# Side-chain preferences of a minibinder against a DUF86 domain-containing protein

A lone tryptophan stands out among the aliphatic and charged residues of a largely helical surface on the target, a DUF86 domain-containing protein. The binder is a 68-residue minibinder with three helices.

Target sequence: MSPHDRWRLQHMIEAAESTQKFIAGRERADLDRDQMLVFAIVRAVEIIGEAASKISEETRISHPAIPWKAIIGMRNRLVHAYFDIDASIVWVAVTEEIPALLRQLKTLAASEHDG

Starting binder sequence: SAFANAGLALFYLFFDFDDLDDDELEAVQMKMAELEERIKNGDSPEEIEINRRLLKALKKKMKKRLAQ

This is the structural model for those sequences.
């Protein structure tokens, strides 16, 4: 994995961790009444997708358990249609999907550090 | 399959299902089956309702894909 891919991976990790901080102590209903919370989550997801789009194809092909296509596509959708996003989908993305992704990203980062 | 893992089918809700290949569609179907089981066996009314909404959204997109 190149040094550039490692920096992009670290950006994905940091943005994913930010989403966890944003929702700490929050509940589903907060997404309906706190627009700043929704905007912060959307921005962090955009950062994840942007960094993912710049990771080399070699690295992406080598780690197919990470859904690179979906992560990149999510960013594109959020830029153009975030007012149409179902808050329940956002909620499960940040409470289940992103934690699972974060574990995969950290495993990837750890394997590159040791090798 | 490794494709069935982290951040999988729910990220595809942001995607046009027409762009998904057969392996990606299978992963979505597996997630739908997982959601059905969680709804049936869930203890939390809030979690059950969230999962029902997610399953409905996935079913709608899959039905639209298959009708084309």
């Amino acid at each position: 994995m190149s040094p550039h891919d490692r920096w992009r991976l670290q950006h994905m990790i940091e943005a994913a961790e930010s989403t966890q901080k944003f929702i700490a102590g929050r509940e589903r209903a907060d997404l309906d009444r706190d627009q700043m919370l929704v905007f912060a989550i959307v921005r962090a997801v955009e950062i994840i997708g942007e960094a993912a789009s710049k990771i080399s194809e070699e690295t992406r092909i080598s780690h197919p358990a990470i859904p690179w296509k979906a992560i990149i596509g999510m960013r594109n959708r959020l830029v153009h249609a975030y007012f149409d996003i179902d808050a329940s989908i956002v909620w499960v993305a940040v409470t289940e999907e992103i934690p699972a992704l974060l574990r995969q990203l950290k495993t990837l980062a750890a394997s590159e550090h040791d090798g | 399959s490794a494709f069935a893992n982290a951040g999988l089918a729910l990220f595809y809700l942001f995607f046009d299902f027409d762009d998904l290949d057969d392996d990606e569609l299978e992963a979505v179907q597996m997630k739908m089956a997982e959601l059905e089981e969680r709804i049936k066996n869930g203890d939390s009314p809030e979690e059950i309702e969230i999962n029902r909404r997610l399953l409905k959204a996935l079913k709608k997109k899959m039905k639209k894909r298959l009708a084309q």

Every structure and outcome described here is a model's prediction, and none comes from experiment. All mutations are in the binder, and each variant is built from and compared with the working design, the best obtained so far.

## 1. p.Gly7Val

Binder Gly7 lies in a loop and has no assignable contacts, because the starting design cannot be placed reliably on the target. The variant's predicted affinity sinks below that of the working design. Its placement is also uncertain. Valine may restrict a backbone that glycine leaves flexible.

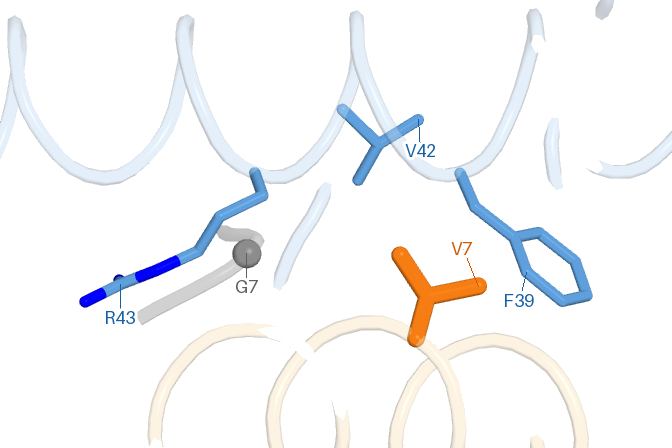
The p.Gly7Val site, with the old binder laid onto the new pose, shows the old residue in gray, the new in orange and target Phe39, Val42 and Arg43 in blue. The close-ups each come from a single predicted structure, whose polar contacts are dashed; the text follows the consensus of the predictions, so the two can differ.

## 2. p.Phe11Lys

Lysine replaces binder Phe11, a first-helix residue whose partners are undefined. The mutation impairs modelled binding. No dependable pose emerges, so the cost of trading a hydrophobic ring for a charge is only a possible explanation.

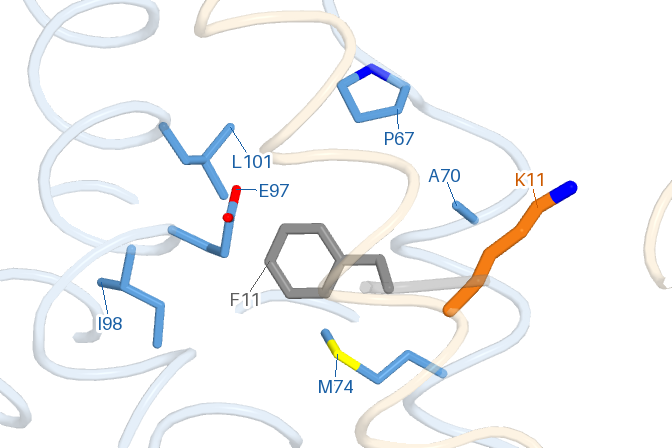
The p.Phe11Lys site is shown with target Met74, Glu97, Ile98 and Leu101.

## 3. p.Leu8Arg/p.Phe14Met

Binder loop residue Leu8 becomes charged, and first-helix Phe14 loses its ring; neither has established contacts. The computed effect on binding is unfavorable. The complex remains unresolved, and neither mutation can be singled out.

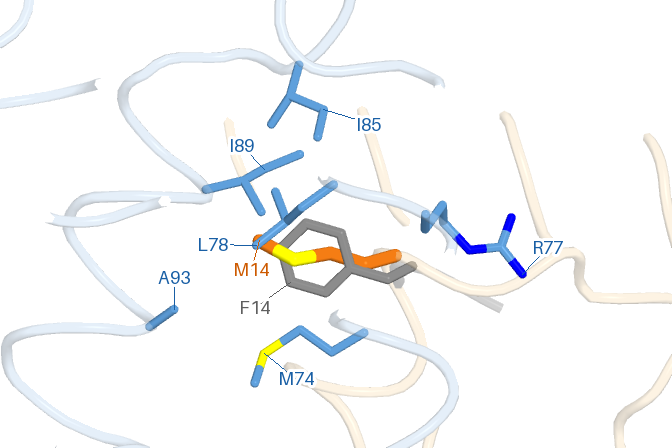
The p.Phe14Met site is shown with target Met74, Arg77, Leu78 and Ile85.

## 4. p.Ala6Pro/p.Gly7Gln/p.Phe15Lys

These mutations alter loop residues, with unknown partners, on either side of the binder's first helix. Predicted affinity falls below that of the working design. Without a trustworthy pose, contacts cannot explain the decline.

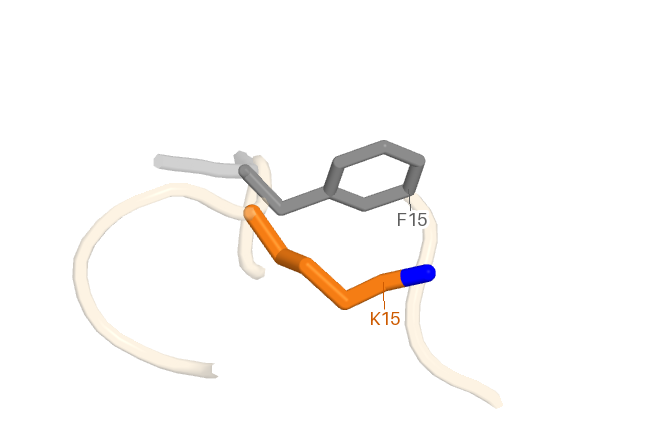
The p.Phe15Lys site, with the old binder laid onto the new pose, has no target residue near enough to draw.

## 5. p.Glu24Lys/p.Arg53Gly/p.Leu54Val

The charge at binder Glu24 in the second helix is reversed, while Arg53 and Leu54 in the third are shortened; none has defined contacts. The combination weakens predicted binding. Placement stays ambiguous, although glycine could plausibly destabilize the helix.

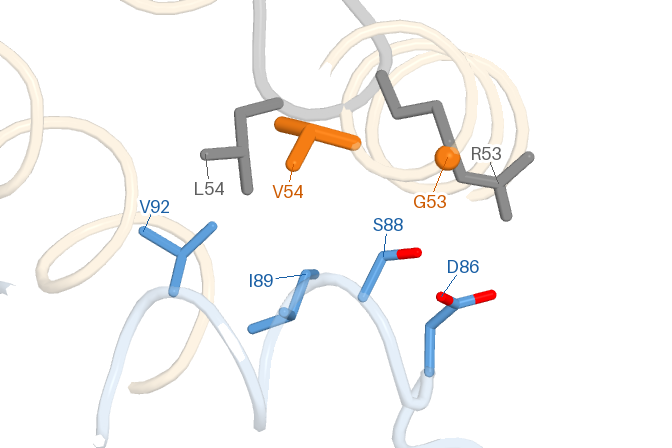
The p.Arg53Gly/p.Leu54Val sites are shown with target Asp86, Ser88, Ile89 and Val92.

## 6. p.Gly7Pro/p.Leu8Gln/p.Leu13Tyr

Proline and glutamine enter the binder's opening loop and tyrosine its first helix, replacing residues without assigned partners. The computed effect on binding is about neutral, and the starting design is retained. The pose is still uncertain, and the mutations may be individually harmless or offset one another.

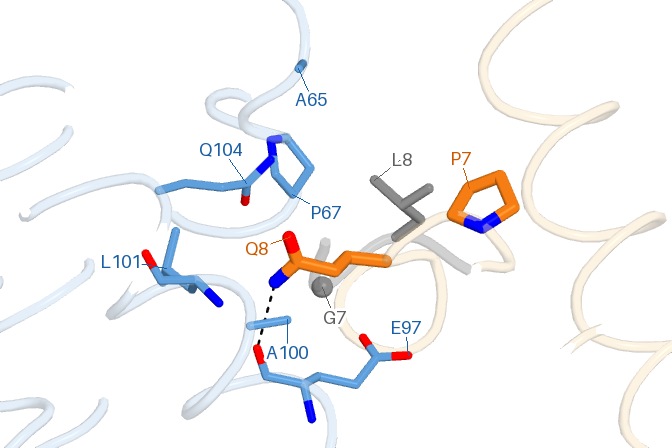
The p.Gly7Pro/p.Leu8Gln sites are shown with target Pro67, Glu97, Ala100 and Gln104.

## 7. p.Phe15Asp/p.Glu24Phe

Binder Phe15 in a loop becomes acidic and helical Glu24 becomes aromatic, with the original contacts again unknown. Predicted affinity drops below that of the working design. No reliable interface is available to suggest why.

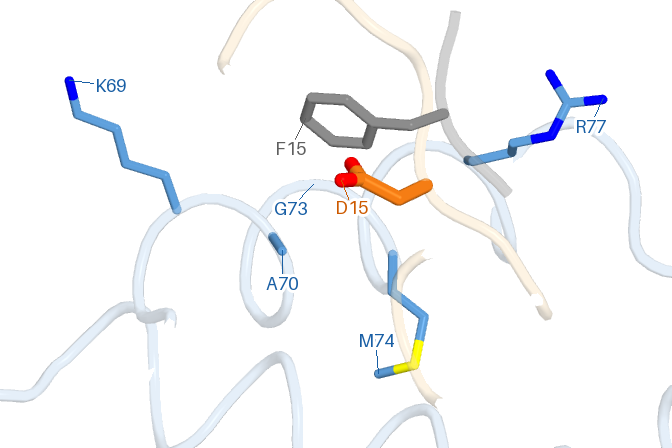
The p.Phe15Asp site is shown with target Lys69, Ala70, Gly73 and Arg77.

## 8. p.Phe15Val

Binder Phe15, still without defined partners, alone changes to valine. The mutation improves predicted binding, and this variant becomes the working design. The binder now adopts a credible pose, with Val15 resting against target Lys69. A compact nonpolar side chain may fit here better than a bulky ring. The earlier lysine and aspartate came with other mutations, so their own effects are unknown.

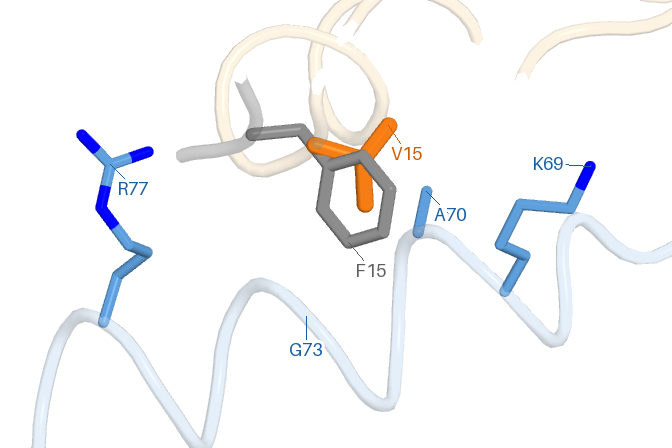
The p.Phe15Val site is shown with target Lys69, Ala70, Gly73 and Arg77.

## 9. p.Phe14Leu

Leucine replaces binder Phe14, which reaches from the first helix to target Met74, Arg77 and Ile85. The modelled effect on binding is unfavorable. The binder loses its well-defined placement, suggesting that this patch needs the reach and broad face of a ring as well as hydrophobicity.

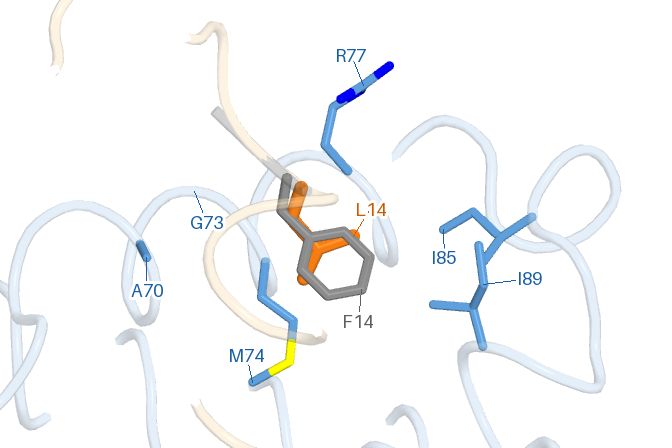
The p.Phe14Leu variant is laid onto the earlier design's pose beside target Met74, Arg77, Ile85 and Ile89.

## 10. p.Leu8Phe/p.Leu54Val

Binder Leu8 lies against target Pro67, Ala100 and Leu101, and binder Leu54 against target Ile89 and Val92. With both replaced, predicted affinity rises above that of the working design, and the pair is carried forward.

Phe8 keeps its partners and adds target Gln104, while Val54 touches the same residues as before. Binder Phe11 and Arg53 gain contacts with target Ile71 and Ser88, respectively, and binder Lys31 loses its salt bridge to target Glu97. Wider coverage by the ring is a plausible cause of the gain, but neither mutation is tested alone.

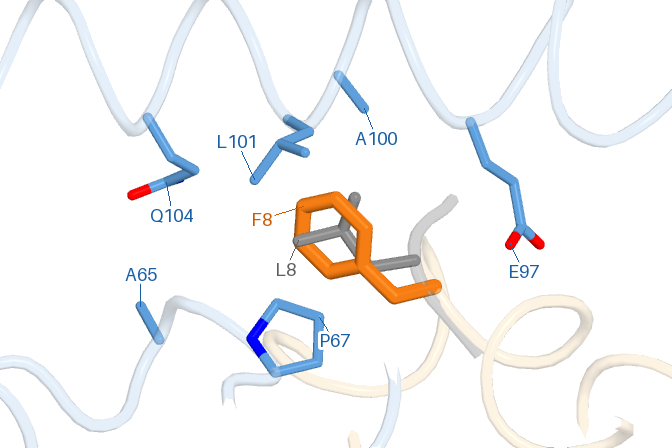
The p.Leu8Phe site is shown with target Pro67, Ala100, Leu101 and Gln104.

## 11. p.Ala6Pro

Proline replaces binder Ala6, a loop residue with no persistent target contact. The mutation strengthens modelled binding and joins the working design. Pro6 only grazes target Glu97, so contacts explain little. Its ring may instead stiffen the loop in a shape suited to binding.

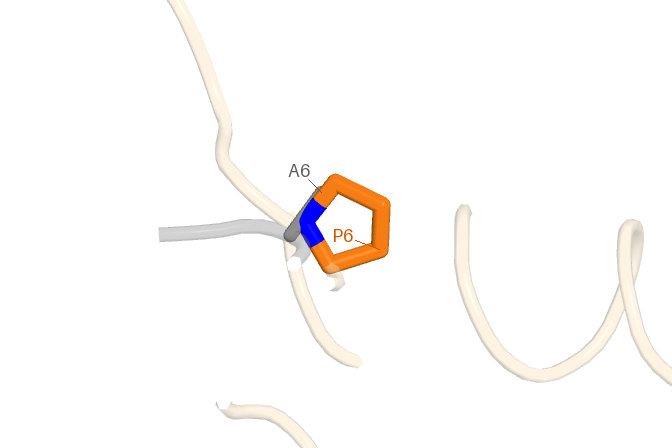
The p.Ala6Pro site is shown with no target residue close enough to draw.

## 12. p.Ala9Lys

Binder Ala9 begins the first helix, and its backbone forms a hydrogen bond with target Glu97. The computed effect of lysine on binding is strongly unfavorable. The complex can no longer be modelled reliably. Although a positive charge might seem suited to a nearby glutamate, the long side chain may crowd the backbone's approach or destabilize the start of the helix.

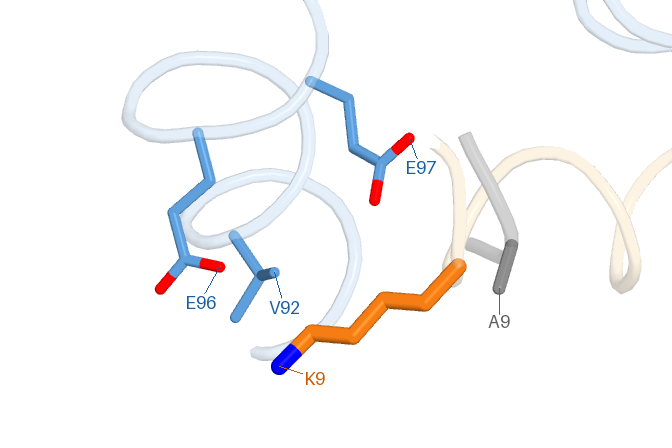
The p.Ala9Lys site is shown with target Val92, Glu96 and Glu97.

## 13. p.Gly7Glu/p.Phe8Gln/p.Asp43Thr

Among these binder loop residues, Gly7 brushes target Glu97, Phe8 covers target Pro67, Ala100, Leu101 and Gln104, and Asp43 makes no lasting contact. Predicted affinity sinks far below that of the working design.

Gln8 retains target Pro67 and hydrogen-bonds to Gln104, but gives up Ala100 and Leu101. Glu7 and Thr43 add no contacts. Binder Ala9 loses its bond to target Glu97, although binder Phe11 and Phe14 gain target Ala70 and Ile89, respectively. Lost nonpolar packing at position 8 is a likely contributor, though it is not isolated.

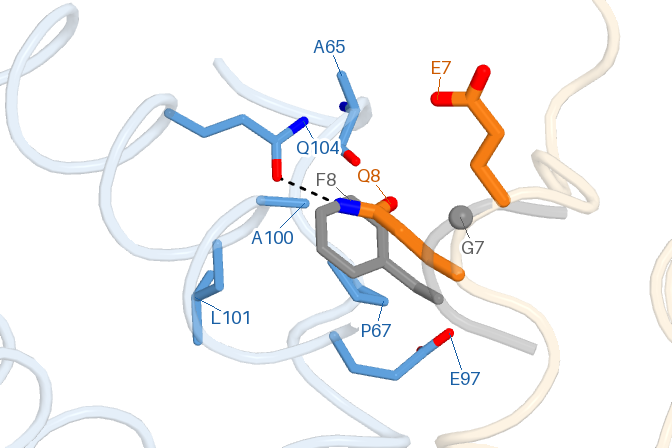
The p.Gly7Glu/p.Phe8Gln sites are shown with target Pro67, Glu97, Ala100, Leu101 and Gln104.

## 14. p.Phe3Pro/p.Gly7Glu/p.Leu10Val

In the binder's opening loop, Phe3 has no stable partner and Gly7 skims target Glu97. First-helix Leu10 contacts target Val92 and Glu97, bonding to the latter through its backbone. Together the mutations greatly improve predicted binding, and all three are kept.

Glu7 now lies against target Ala100 and forms a salt bridge with Arg103. Val10 exchanges target Val92 for Ala93 while preserving the Glu97 interactions, and Pro3 remains unengaged. Binder Phe11 trades target Pro67 for Ala93, binder Phe14 gains target Ile89, and binder Glu46 approaches target Glu27.

The smaller valine may let the helix settle more closely while the salt bridge secures the loop. Credit cannot be apportioned, and Glu7 forms no such bridge in variant 13, so its value probably depends on its neighbors.

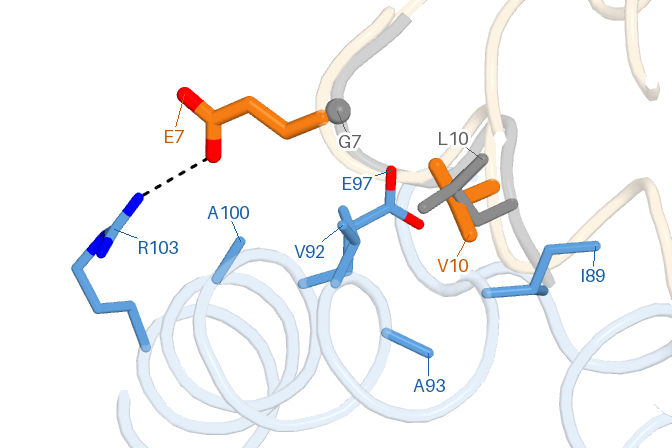
The p.Gly7Glu/p.Leu10Val sites are shown with target Val92, Ala93, Glu97, Ala100 and Arg103.

## 15. p.Phe11Trp/p.Arg38Tyr/p.Ala57Phe

Each binder helix receives a mutation. Phe11 nestles among target Met74, Ala93, Glu97, Ile98 and Leu101, with a backbone bond to Glu97. Binder Arg38 forms a salt bridge with target Glu96, and binder Ala57 just reaches target Ile89. The modelled effect on binding is strongly unfavorable.

Trp11 gains target Ala70 and Ile71 but loses Ala93 and the backbone bond. Tyr38 disengages, and Phe57 only grazes target Ile85. Binder Lys31 also loses its bridge to target Glu96, while binder Phe14 and Val15 lose target Ile89 and Lys69, respectively. New hydrogen bonds from binder Asn5, Phe8 and Phe14 apparently do not compensate. An oversized ring, the lost charge pairs or both could be responsible.

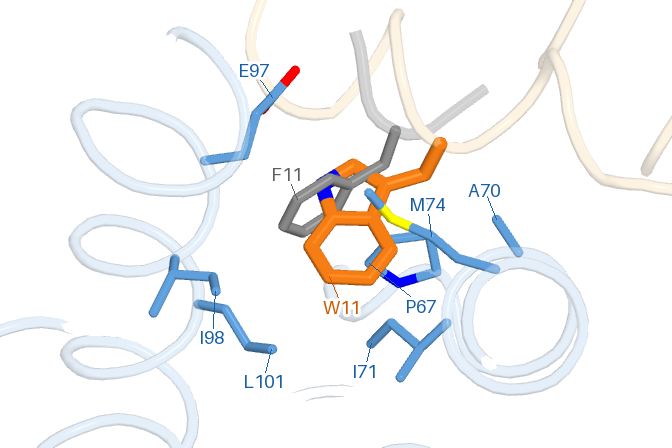
The p.Phe11Trp site is shown with target Ala70, Ile71, Met74, Glu97, Ile98 and Leu101.

## 16. p.Glu46Thr

Binder Glu46, in the third helix, sits near the similarly charged target Glu27. With threonine, predicted affinity stays roughly level, and the working design is unchanged. Thr46 lightly touches target Arg28. The repulsion it removes is probably weak, perhaps because water screens it.

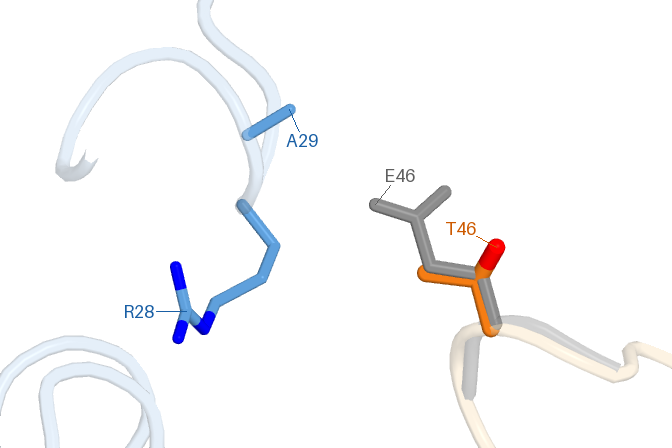
The p.Glu46Thr site is shown with target Arg28 and Ala29.

## 17. p.Asn5Ser/p.Phe8Asn/p.Val10Leu

Binder loop residue Asn5 has no consistent contact, whereas Phe8 spans target Pro67, Ala100, Leu101 and Gln104, and binder Val10 meets target Ala93 and Glu97. The combination severely impairs predicted binding.

Ser5 brushes target Ala65 and Gln104. Asn8, like glutamine earlier, keeps target Pro67 and hydrogen-bonds to Gln104 but loses Ala100 and Leu101. Leu10 returns from target Ala93 to Val92. Binder Phe11 loses target Ala93 and its bond to Glu97, and binder Phe14 loses target Ile89. A polar residue at position 8 and a bulkier one at position 10 may both loosen the helix's fit.

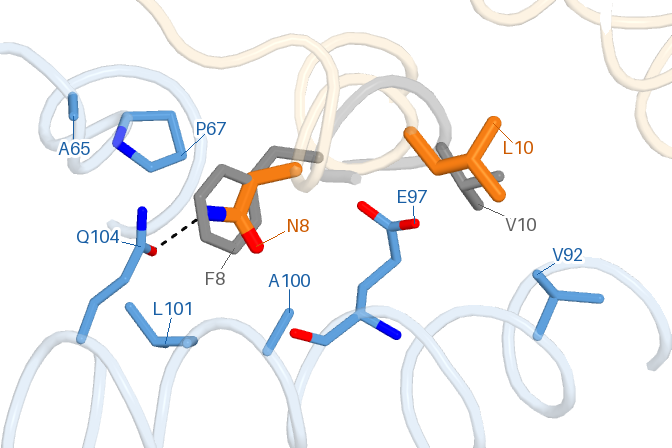
The p.Phe8Asn/p.Val10Leu sites are shown with target Pro67, Val92, Glu97 and Gln104.

## What the predictions favor

The best design is variant 14, which carries p.Phe3Pro/p.Ala6Pro/p.Gly7Glu/p.Leu8Phe/p.Leu10Val/p.Phe15Val/p.Leu54Val. Its interface is confidently modelled, and its predicted binding is far better than that of the starting design.

Final binder sequence: SAPANPEFAVFYLFVDFDDLDDDELEAVQMKMAELEERIKNGDSPEEIEINRRVLKALKKKMKKRLAQ

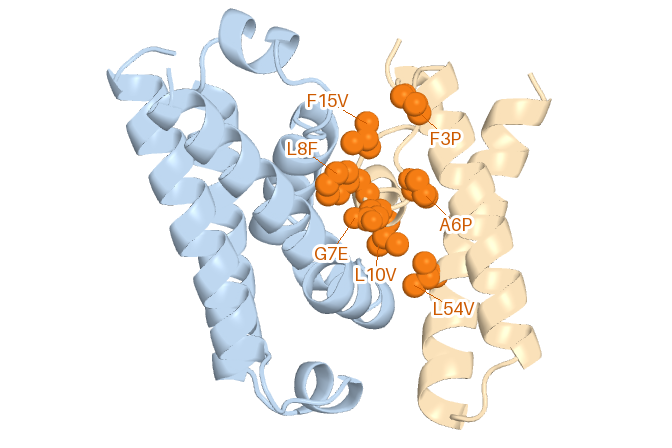
The final complex shows the target in pale blue, the binder in pale orange and side chains that differ from the start as orange spheres.

The predictions favor an interface carried by the binder's first helix and flanking loops. Phenylalanine suits binder position 8, over target Pro67, Ala100 and Leu101; position 11, among target Met74, Ala93 and Ile98; and position 14, against target Met74, Arg77, Leu78, Ile85 and Ile89. The backbone of binder residues 9 to 11 hydrogen-bonds to target Glu97, with small side chains preferred at positions 9 and 10. Valine at binder position 15 and proline at position 6 each have support from a single mutation.

Around this core, the model pairs binder Glu7 with target Arg103, binder Glu24 with target Lys69, and binder Lys31 and Arg38 with target Glu96. From the third helix, binder Ile50 meets the site's tryptophan, target Trp91, binder Arg53 pairs with target Asp86, and binder Val54 covers target Ile89 and Val92. The individual worth of these contacts is untested.

The predictions argue against lysine at binder positions 9 and 11 and leucine at position 14. With less certainty, because the mutations come in combination, they also disfavor polar residues at position 8, tryptophan at position 11 and removal of the positive charge at position 38.